How does a protein grip a surface that is greasy in one place and charged in the next? This site, on a DUF4157 domain-containing protein from Actinomycetota, offers an exposed strand, helices bearing leucines and aromatic rings, and a mix of acids and arginines. Our binder is a nanobody. However plausible they look, the structures and binding effects here are computed, not measured.

The target: MGVERRGDHWVWVGGPVAPGAAATTLGPLILVRRGSAQDRLLMRHEDEHVRQWRMLGVLGFLYRYLGAYVAWRLRRYPHWAAYRRIPLEIQAEWAARRGL

The starting nanobody: QVQLVESGGGLVQAGGTLKLSCAASGSISEFSLMAWYRQAPGKQRELVASIDPDGDPEYADSVKGRFTISKDNAENTLYLRMNSLKPEDTAVYYCKAYRPGLFNLYSYWGQGTQVTVSS

This is the structural model for those sequences.
């Protein structure tokens, strides 16, 4: 119901996410909208973000994440194209799809 | 707010072919991943196929070689061509799309289209 441990991290089903968002990962904690917690691709995507936060630390993750976003925006890509091209997001997407 | 509307379902004989479409209300080039799911009566929704922005597909083992996922960015439409259909493919088929934002993941479901494969 609330925060649950899942292996080496925690999941908060029904936790606060941005309006319209299905999930957010903050370090070892995945916040997921109640209707999205059973989405295997989405949850595997967020699991990779947990790994990335752990491997890079807070500052490392933020630097690589925001640095990539800003770099694409400086190349005049619209915000959606920049989000989609963040390497950490691409890695999470790839991790989600492995082992279908 | 994105709307996804599936179409193309119906009744078909075993061995037959159907092509499903999923029309998006906005640009599908914004999505990091699109997918087809299906749900047979009494079963959980299962992933059938996914496609990334570059058009690289992935398939569940049960449909590999028979189904083809594709998309048309100009028409904002996702497709699933289903060949060699079997009665066990009978299900409601759902379109799903994923879109990252800064630190967030967004996802959207369609309403579903029924596919029934008769013996």
């Amino acid at each position: 119901m609330g925060v649950e441990r899942r292996g080496d991290h925690w999941v908060w089903v029904g936790g606060p996410v941005a309006p319209g968002a299905a999930a957010t990962t903050l370090g070892p904690l995945i916040l997921v909208r109640r209707g999205s917690a059973q989405d295997r691709l989405l949850m595997r995507h967020e699991d990779e973000h947990v790994r990335q936060w752990r491997m890079l630390g807070v500052l490392g993750f933020l630097y690589r994440y925001l640095g990539a976003y800003v770099a694409w925006r400086l190349r005049r890509y619209p915000h959606w194209a920049a989000y989609r091209r963040i390497p950490l997001e691409i890695q999470a997407e790839w991790a989600a799809r492995r082992g279908l | 707010q994105v709307q996804l509307v599936e179409s193309g379902g119906g009744l078909v004989q075993a061995g037959g072919t159907l092509k499903l479409s999923c029309a998006a209300s906005g640009s599908i080039s914004e999505f990091s991943l699109m997918a087809w799911y299906r749900q047979a009566p009494g079963k959980q929704r299962e992933l059938v196929a996914s496609i990334d922005p570059d058009g690289d597909p992935e398939y569940a083992d049960s449909v590999k070689g028979r189904f083809t996922i594709s998309k048309d960015n100009a028409e904002n439409t996702l497709y699933l061509r289903m060949n060699s259909l079997k009665p066990e493919d009978t299900a409601v088929y759902y379109c799903k799309a994923y879109r990252p934002g800064l630190f967030n993941l967004y996802s959207y479901w369609g309403q579903g289209t029924q596919v029934t494969v008769s013996s």

Numbering runs sequentially along each chain, without an antibody scheme. Every mutation is in the binder, and each candidate is built on the running best and compared with it.

## Candidate 1: L102I

We begin in CDR3, where L102 rests against target Y65, Y69 and Y83. L102I sends computed binding sharply down. The isoleucine shifts to target L62, Y65 and L66, and neighbouring binder F103 loses target F61 and Y65. Branching close to the backbone probably fits this stretch of loop poorly.

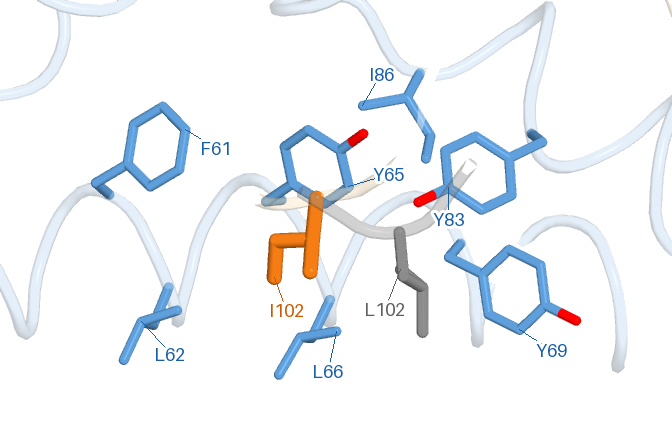
L102I near target L62, Y65, L66, Y69 and Y83, with the old side chain gray, the new one orange and target residues blue. Each close-up shows one of several predicted models, with close polar atoms joined by dashes; the description keeps to bonds found in a majority of the models.

## Candidate 2: N104V

Binder N104 touches target A21 and hydrogen-bonds to T24. N104V is predicted to be neutral. Valine keeps the A21 contact without the hydrogen bond, suggesting that this bond contributes little. We keep the asparagine.

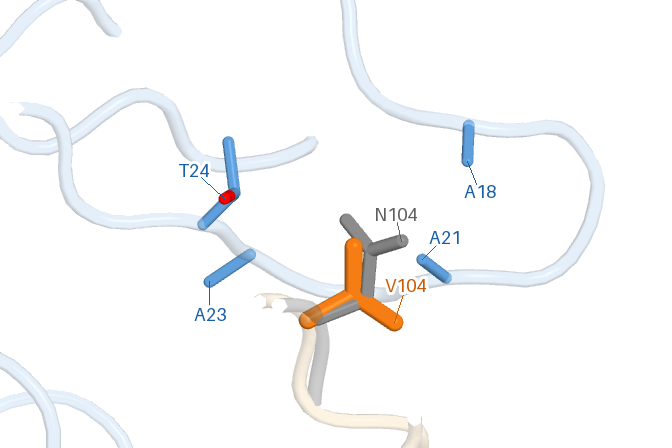
N104V beside target A21 and T24.

## Candidate 3: F31L

In CDR1, F31 only grazes target R84. With F31L, computed binding falls steeply, and no reliable pose emerges. So faint a contact cannot explain this; perhaps the ring supports the binder's own loop.

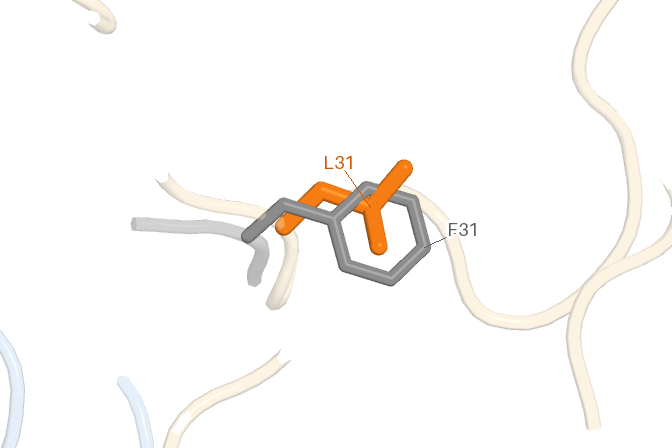
F31L, with no target residue close enough to be drawn.

## Candidate 4: D52N+K96Y

Here two salt bridges are involved: CDR2's D52 pairs with target R97, and CDR3's K96 with target D39. Computed binding goes up, making D52N+K96Y the running best. N52 still touches R97, while Y96 hydrogen-bonds to D39 and reaches target L41. Binder Y98 swings from target D39 to H45. Removing a negative charge near target E93 may help, but this candidate cannot separate the mutations.

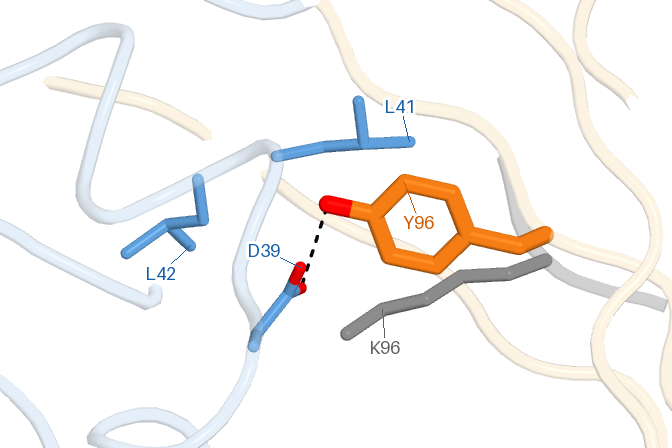
K96Y with target D39, L41 and L42.

## Candidate 5: S32Y

Back in CDR1, S32 brushes target R84 and E93. S32Y is predicted to be deleterious. The tyrosine finds no stable partner, and binder S29, E30 and L33 each lose a contact. The ring seems to dislodge the loop.

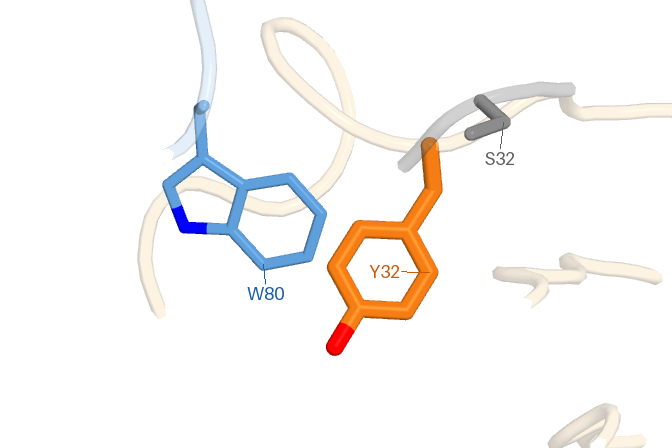
S32Y near target W80, with the old binder laid onto the new pose.

## Candidate 6: S107L

Late in CDR3, S107 makes glancing contact with target A22, S36 and L42. S107L leaves computed binding essentially unchanged and is not kept. Leucine does settle against A22 and L42, but extra contact at this margin apparently buys little.

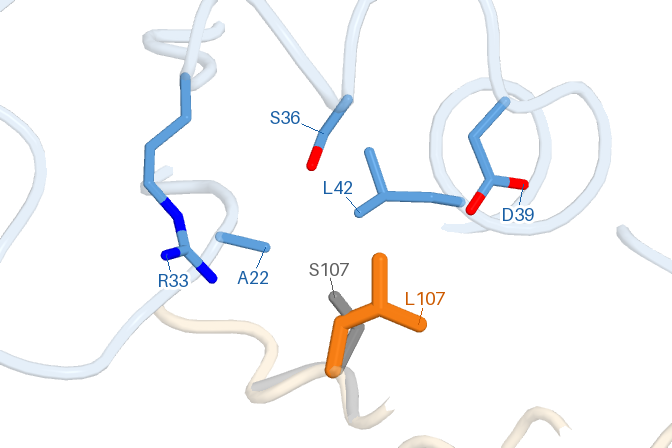
S107L among target A22, S36 and L42.

## Candidate 7: L105V

Binder L105 pairs its backbone with target A22 and A23, while its side chain meets L42, H45 and E46. For L105V, the predicted effect is strongly deleterious. The backbone bonds survive, but valine no longer reaches H45, and other CDR3 contacts rearrange. Leucine's length probably matters for filling this space.

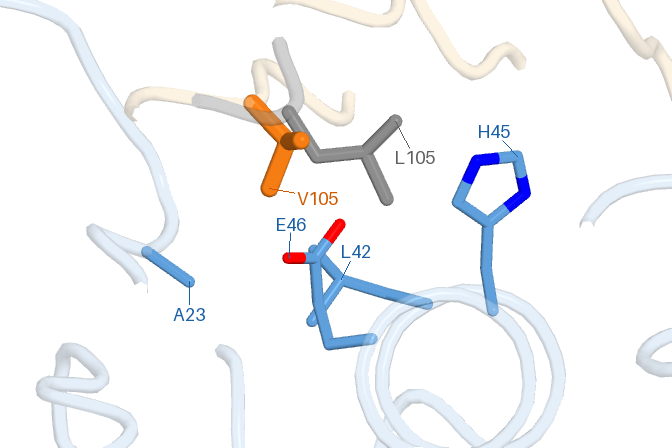
L105V with target A23, L42, H45 and E46.

## Candidate 8: G101A

The backbone of binder G101 hydrogen-bonds to target Y65. Add a methyl group with G101A, and computed binding goes down. Alanine touches target Y83 but loses the Y65 bond, while binder P100 leaves target Y83 and R84. In this setting, the loop appears to shift to make room.

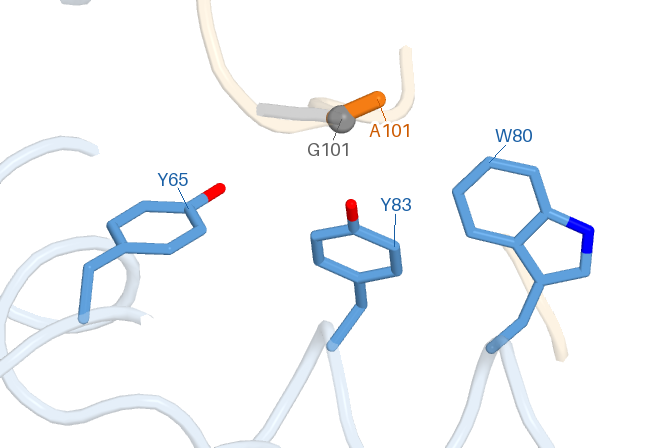
G101A near target Y65, W80 and Y83.

## Candidate 9: I51L+L102T

CDR2's I51 has no lasting target contact, whereas binder L102 now lies against target Y65, L66 and Y83. Together, I51L+L102T is predicted to be very deleterious. L51 remains out of contact, and T102 hydrogen-bonds to Y83 but abandons Y65 and L66. Threonine branches like isoleucine, which makes it the likelier cause, though I51L may contribute.

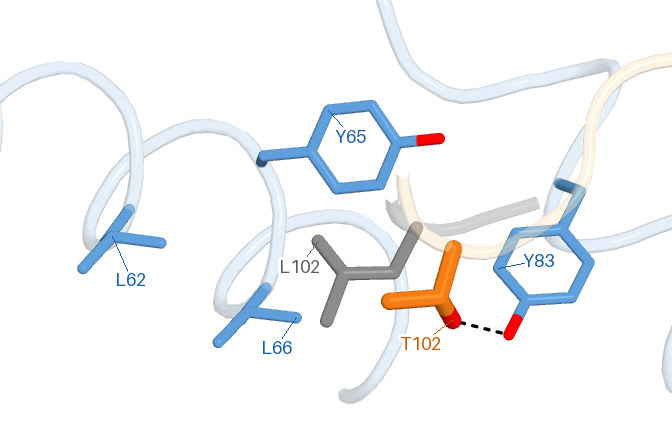
L102T with target L62, Y65, L66 and Y83.

## Candidate 10: S29D

CDR1's S29 holds target R84 through a backbone hydrogen bond. S29D is predicted to be beneficial and joins D52N+K96Y in the running best. Aspartate keeps that bond and adds salt bridges to target R84 and R85. The likely reason is a negative charge placed beside adjacent arginines, with little added bulk.

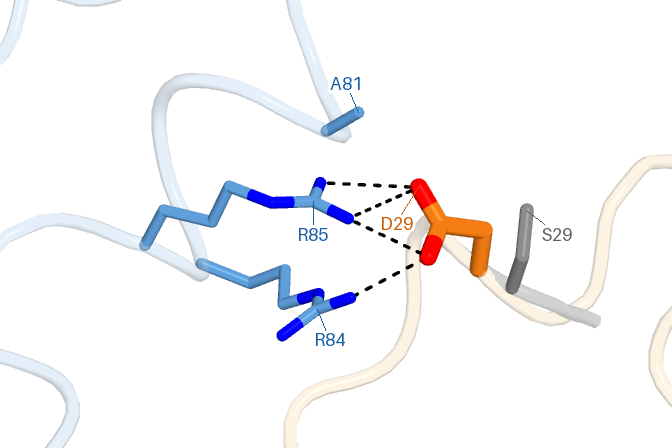
S29D beside target R84 and R85.

## Candidate 11: S32F

Binder S32 now sits against target E93. On making S32F, we see a large drop in computed binding. The ring contacts target R84, E89, I90 and E93, but binder D29 loses its salt bridges. As with tyrosine, bulk here seems to disturb the rest of CDR1.

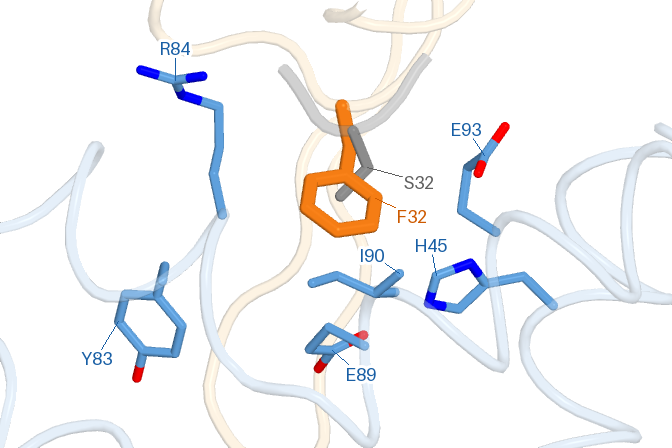
S32F among target R84, E89, I90 and E93.

## Candidate 12: Y96K

Binder Y96 touches and hydrogen-bonds to target D39, and Y96K restores the original lysine. Computed binding goes up, so this becomes the running best, retaining S29D and D52N. The D39 salt bridge returns, and binder Y98 moves back to target D39 and L42. A positive charge appears to suit this acid better. In hindsight, D52N probably drove the earlier paired gain, although it is never tested alone.

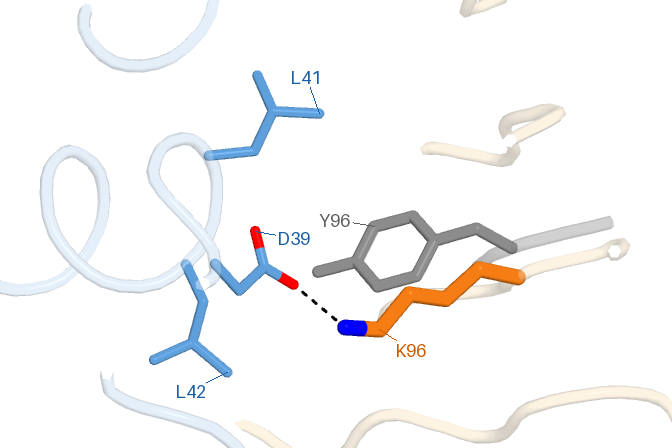
Y96K with target D39, L41 and L42.

## Candidate 13: G101N

We return to binder G101 and its backbone bond to target Y65. G101N brings computed binding far down. Asparagine bonds to target Y83 instead, and the salt bridges of binder D29 disappear. A side chain this large may displace the binder well beyond the loop itself.

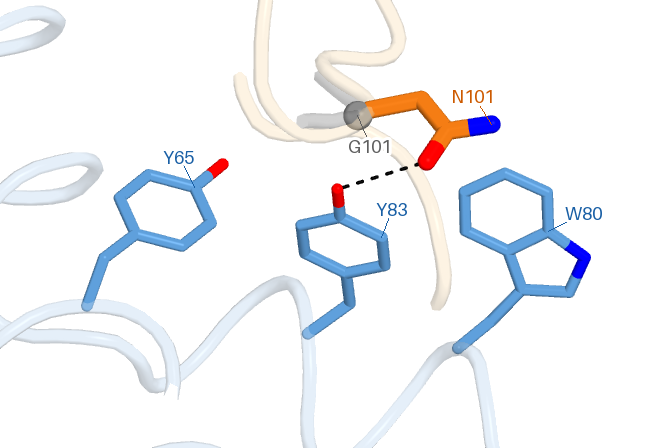
G101N near target Y65, W80 and Y83.

## Candidate 14: Y98P

CDR3's Y98 hydrogen-bonds to target D39 and leans on L41 and L42. The prediction for Y98P is severely deleterious, with no trustworthy pose to inspect. Proline removes both ring and hydroxyl and constrains the backbone, any of which could be responsible.

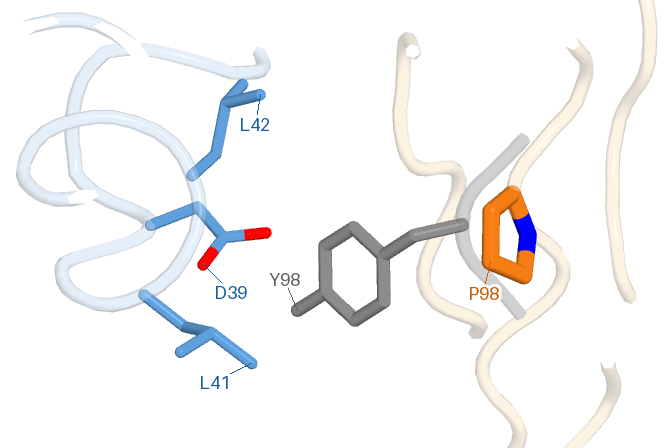
Y98P with target D39, L41 and L42.

## Candidate 15: G101A

Binder G101 still bonds to target Y65, and we try G101A on a running best that now has D29 and K96. This time it is predicted to be neutral, and glycine stays. Alanine preserves the Y65 bond and touches target W80 and Y83. A methyl group seems tolerable when that bond survives, though the contacts do not explain why the backgrounds differ.

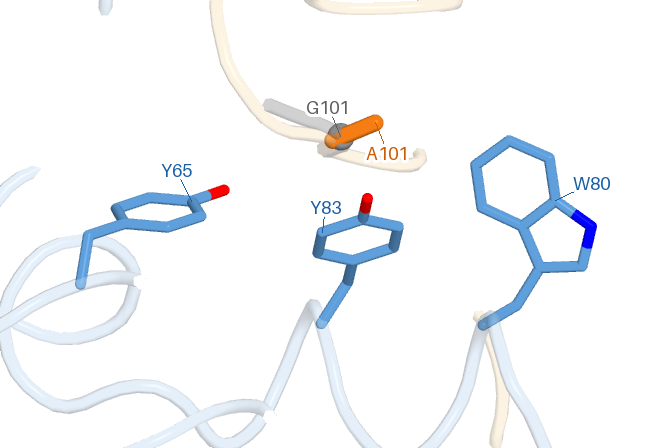
G101A beside target Y65, W80 and Y83.

## Candidate 16: S50Y+L105S

CDR2's S50 hydrogen-bonds to target R97, while binder L105 pairs with the target strand and touches target L42 and H45. Computed binding goes down heavily with S50Y+L105S. Y50 keeps an R97 bond and reaches target L100. S105 retains the strand pairing but trades its side-chain packing for a bond to target E46, and binder D29 loses its salt bridges. Shortening residue 105 may hurt, as it does with valine, but we cannot apportion the loss.

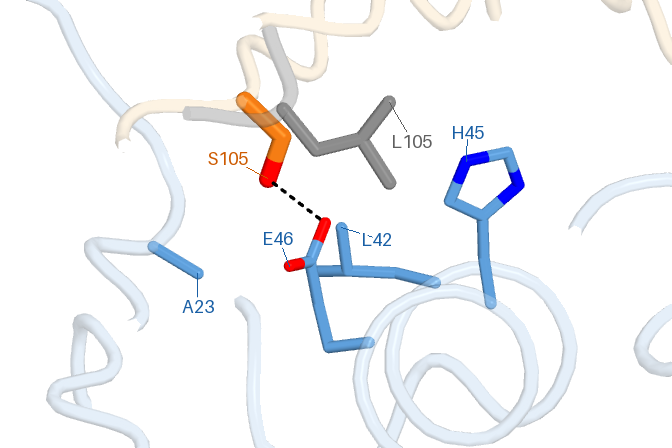
L105S with target A23, L42, H45 and E46.

## Candidate 17: P100V

CDR3's P100 nestles against target R84 and E89. P100V is predicted to be deleterious. Valine keeps E89 but exchanges R84 for target Y83. That modest change explains little, and proline's rigidity may help shape the loop.

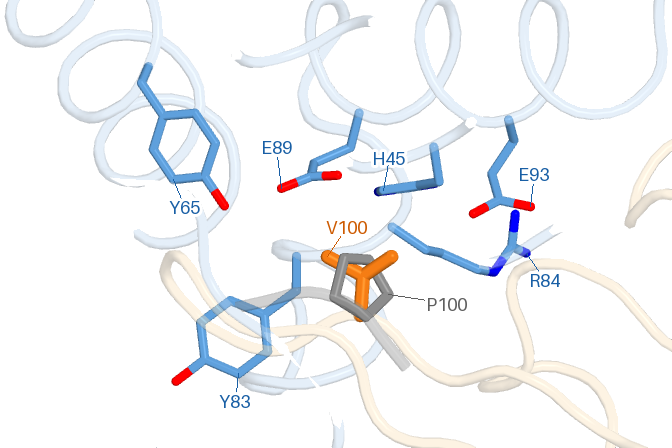
P100V near target Y83, R84 and E89.

## What the predictions favor

The best design overall is candidate 12, which differs from the start by S29D+D52N. Its computed binding is far better, and its interface is modelled with confidence.

Its sequence: QVQLVESGGGLVQAGGTLKLSCAASGSIDEFSLMAWYRQAPGKQRELVASINPDGDPEYADSVKGRFTISKDNAENTLYLRMNSLKPEDTAVYYCKAYRPGLFNLYSYWGQGTQVTVSS

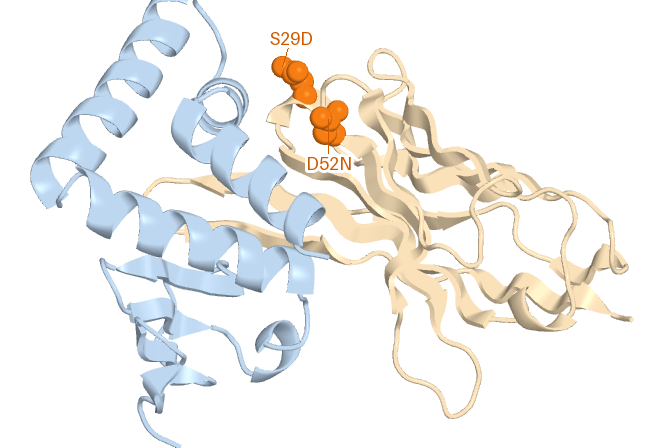
The whole final complex, with the target pale blue, the binder pale orange and the side chains that differ from the start as orange spheres.

CDR3 carries much of the modelled interface. The backbones of binder F103 and L105 pair with the target strand at T25, A22 and A23, while F103's ring meets target L26, W53 and L62. The predictions favor leucine at binder 102, against target Y65, L66 and Y83, and at 105, against target L42 and H45. They also favor keeping binder Y98, P100 and G101, with alanine at 101 tolerated at best.

Around that core, they favor charges matched to their surroundings: aspartate at binder 29 for target R84 and R85, lysine at 96 for target D39, and probably neutral asparagine at 52, where target R97 has E93 nearby. Binder 104 and 107 accept the hydrophobic replacements tried, without predicted gain.

The changes to avoid are aromatic bulk at binder 32, larger side chains at 101, shorter or beta-branched ones at 102 and 105, proline at 98, and swapping the F31 ring for leucine. For this target, the predictions reward well-placed charge around a closely fitted loop more than they reward added contact.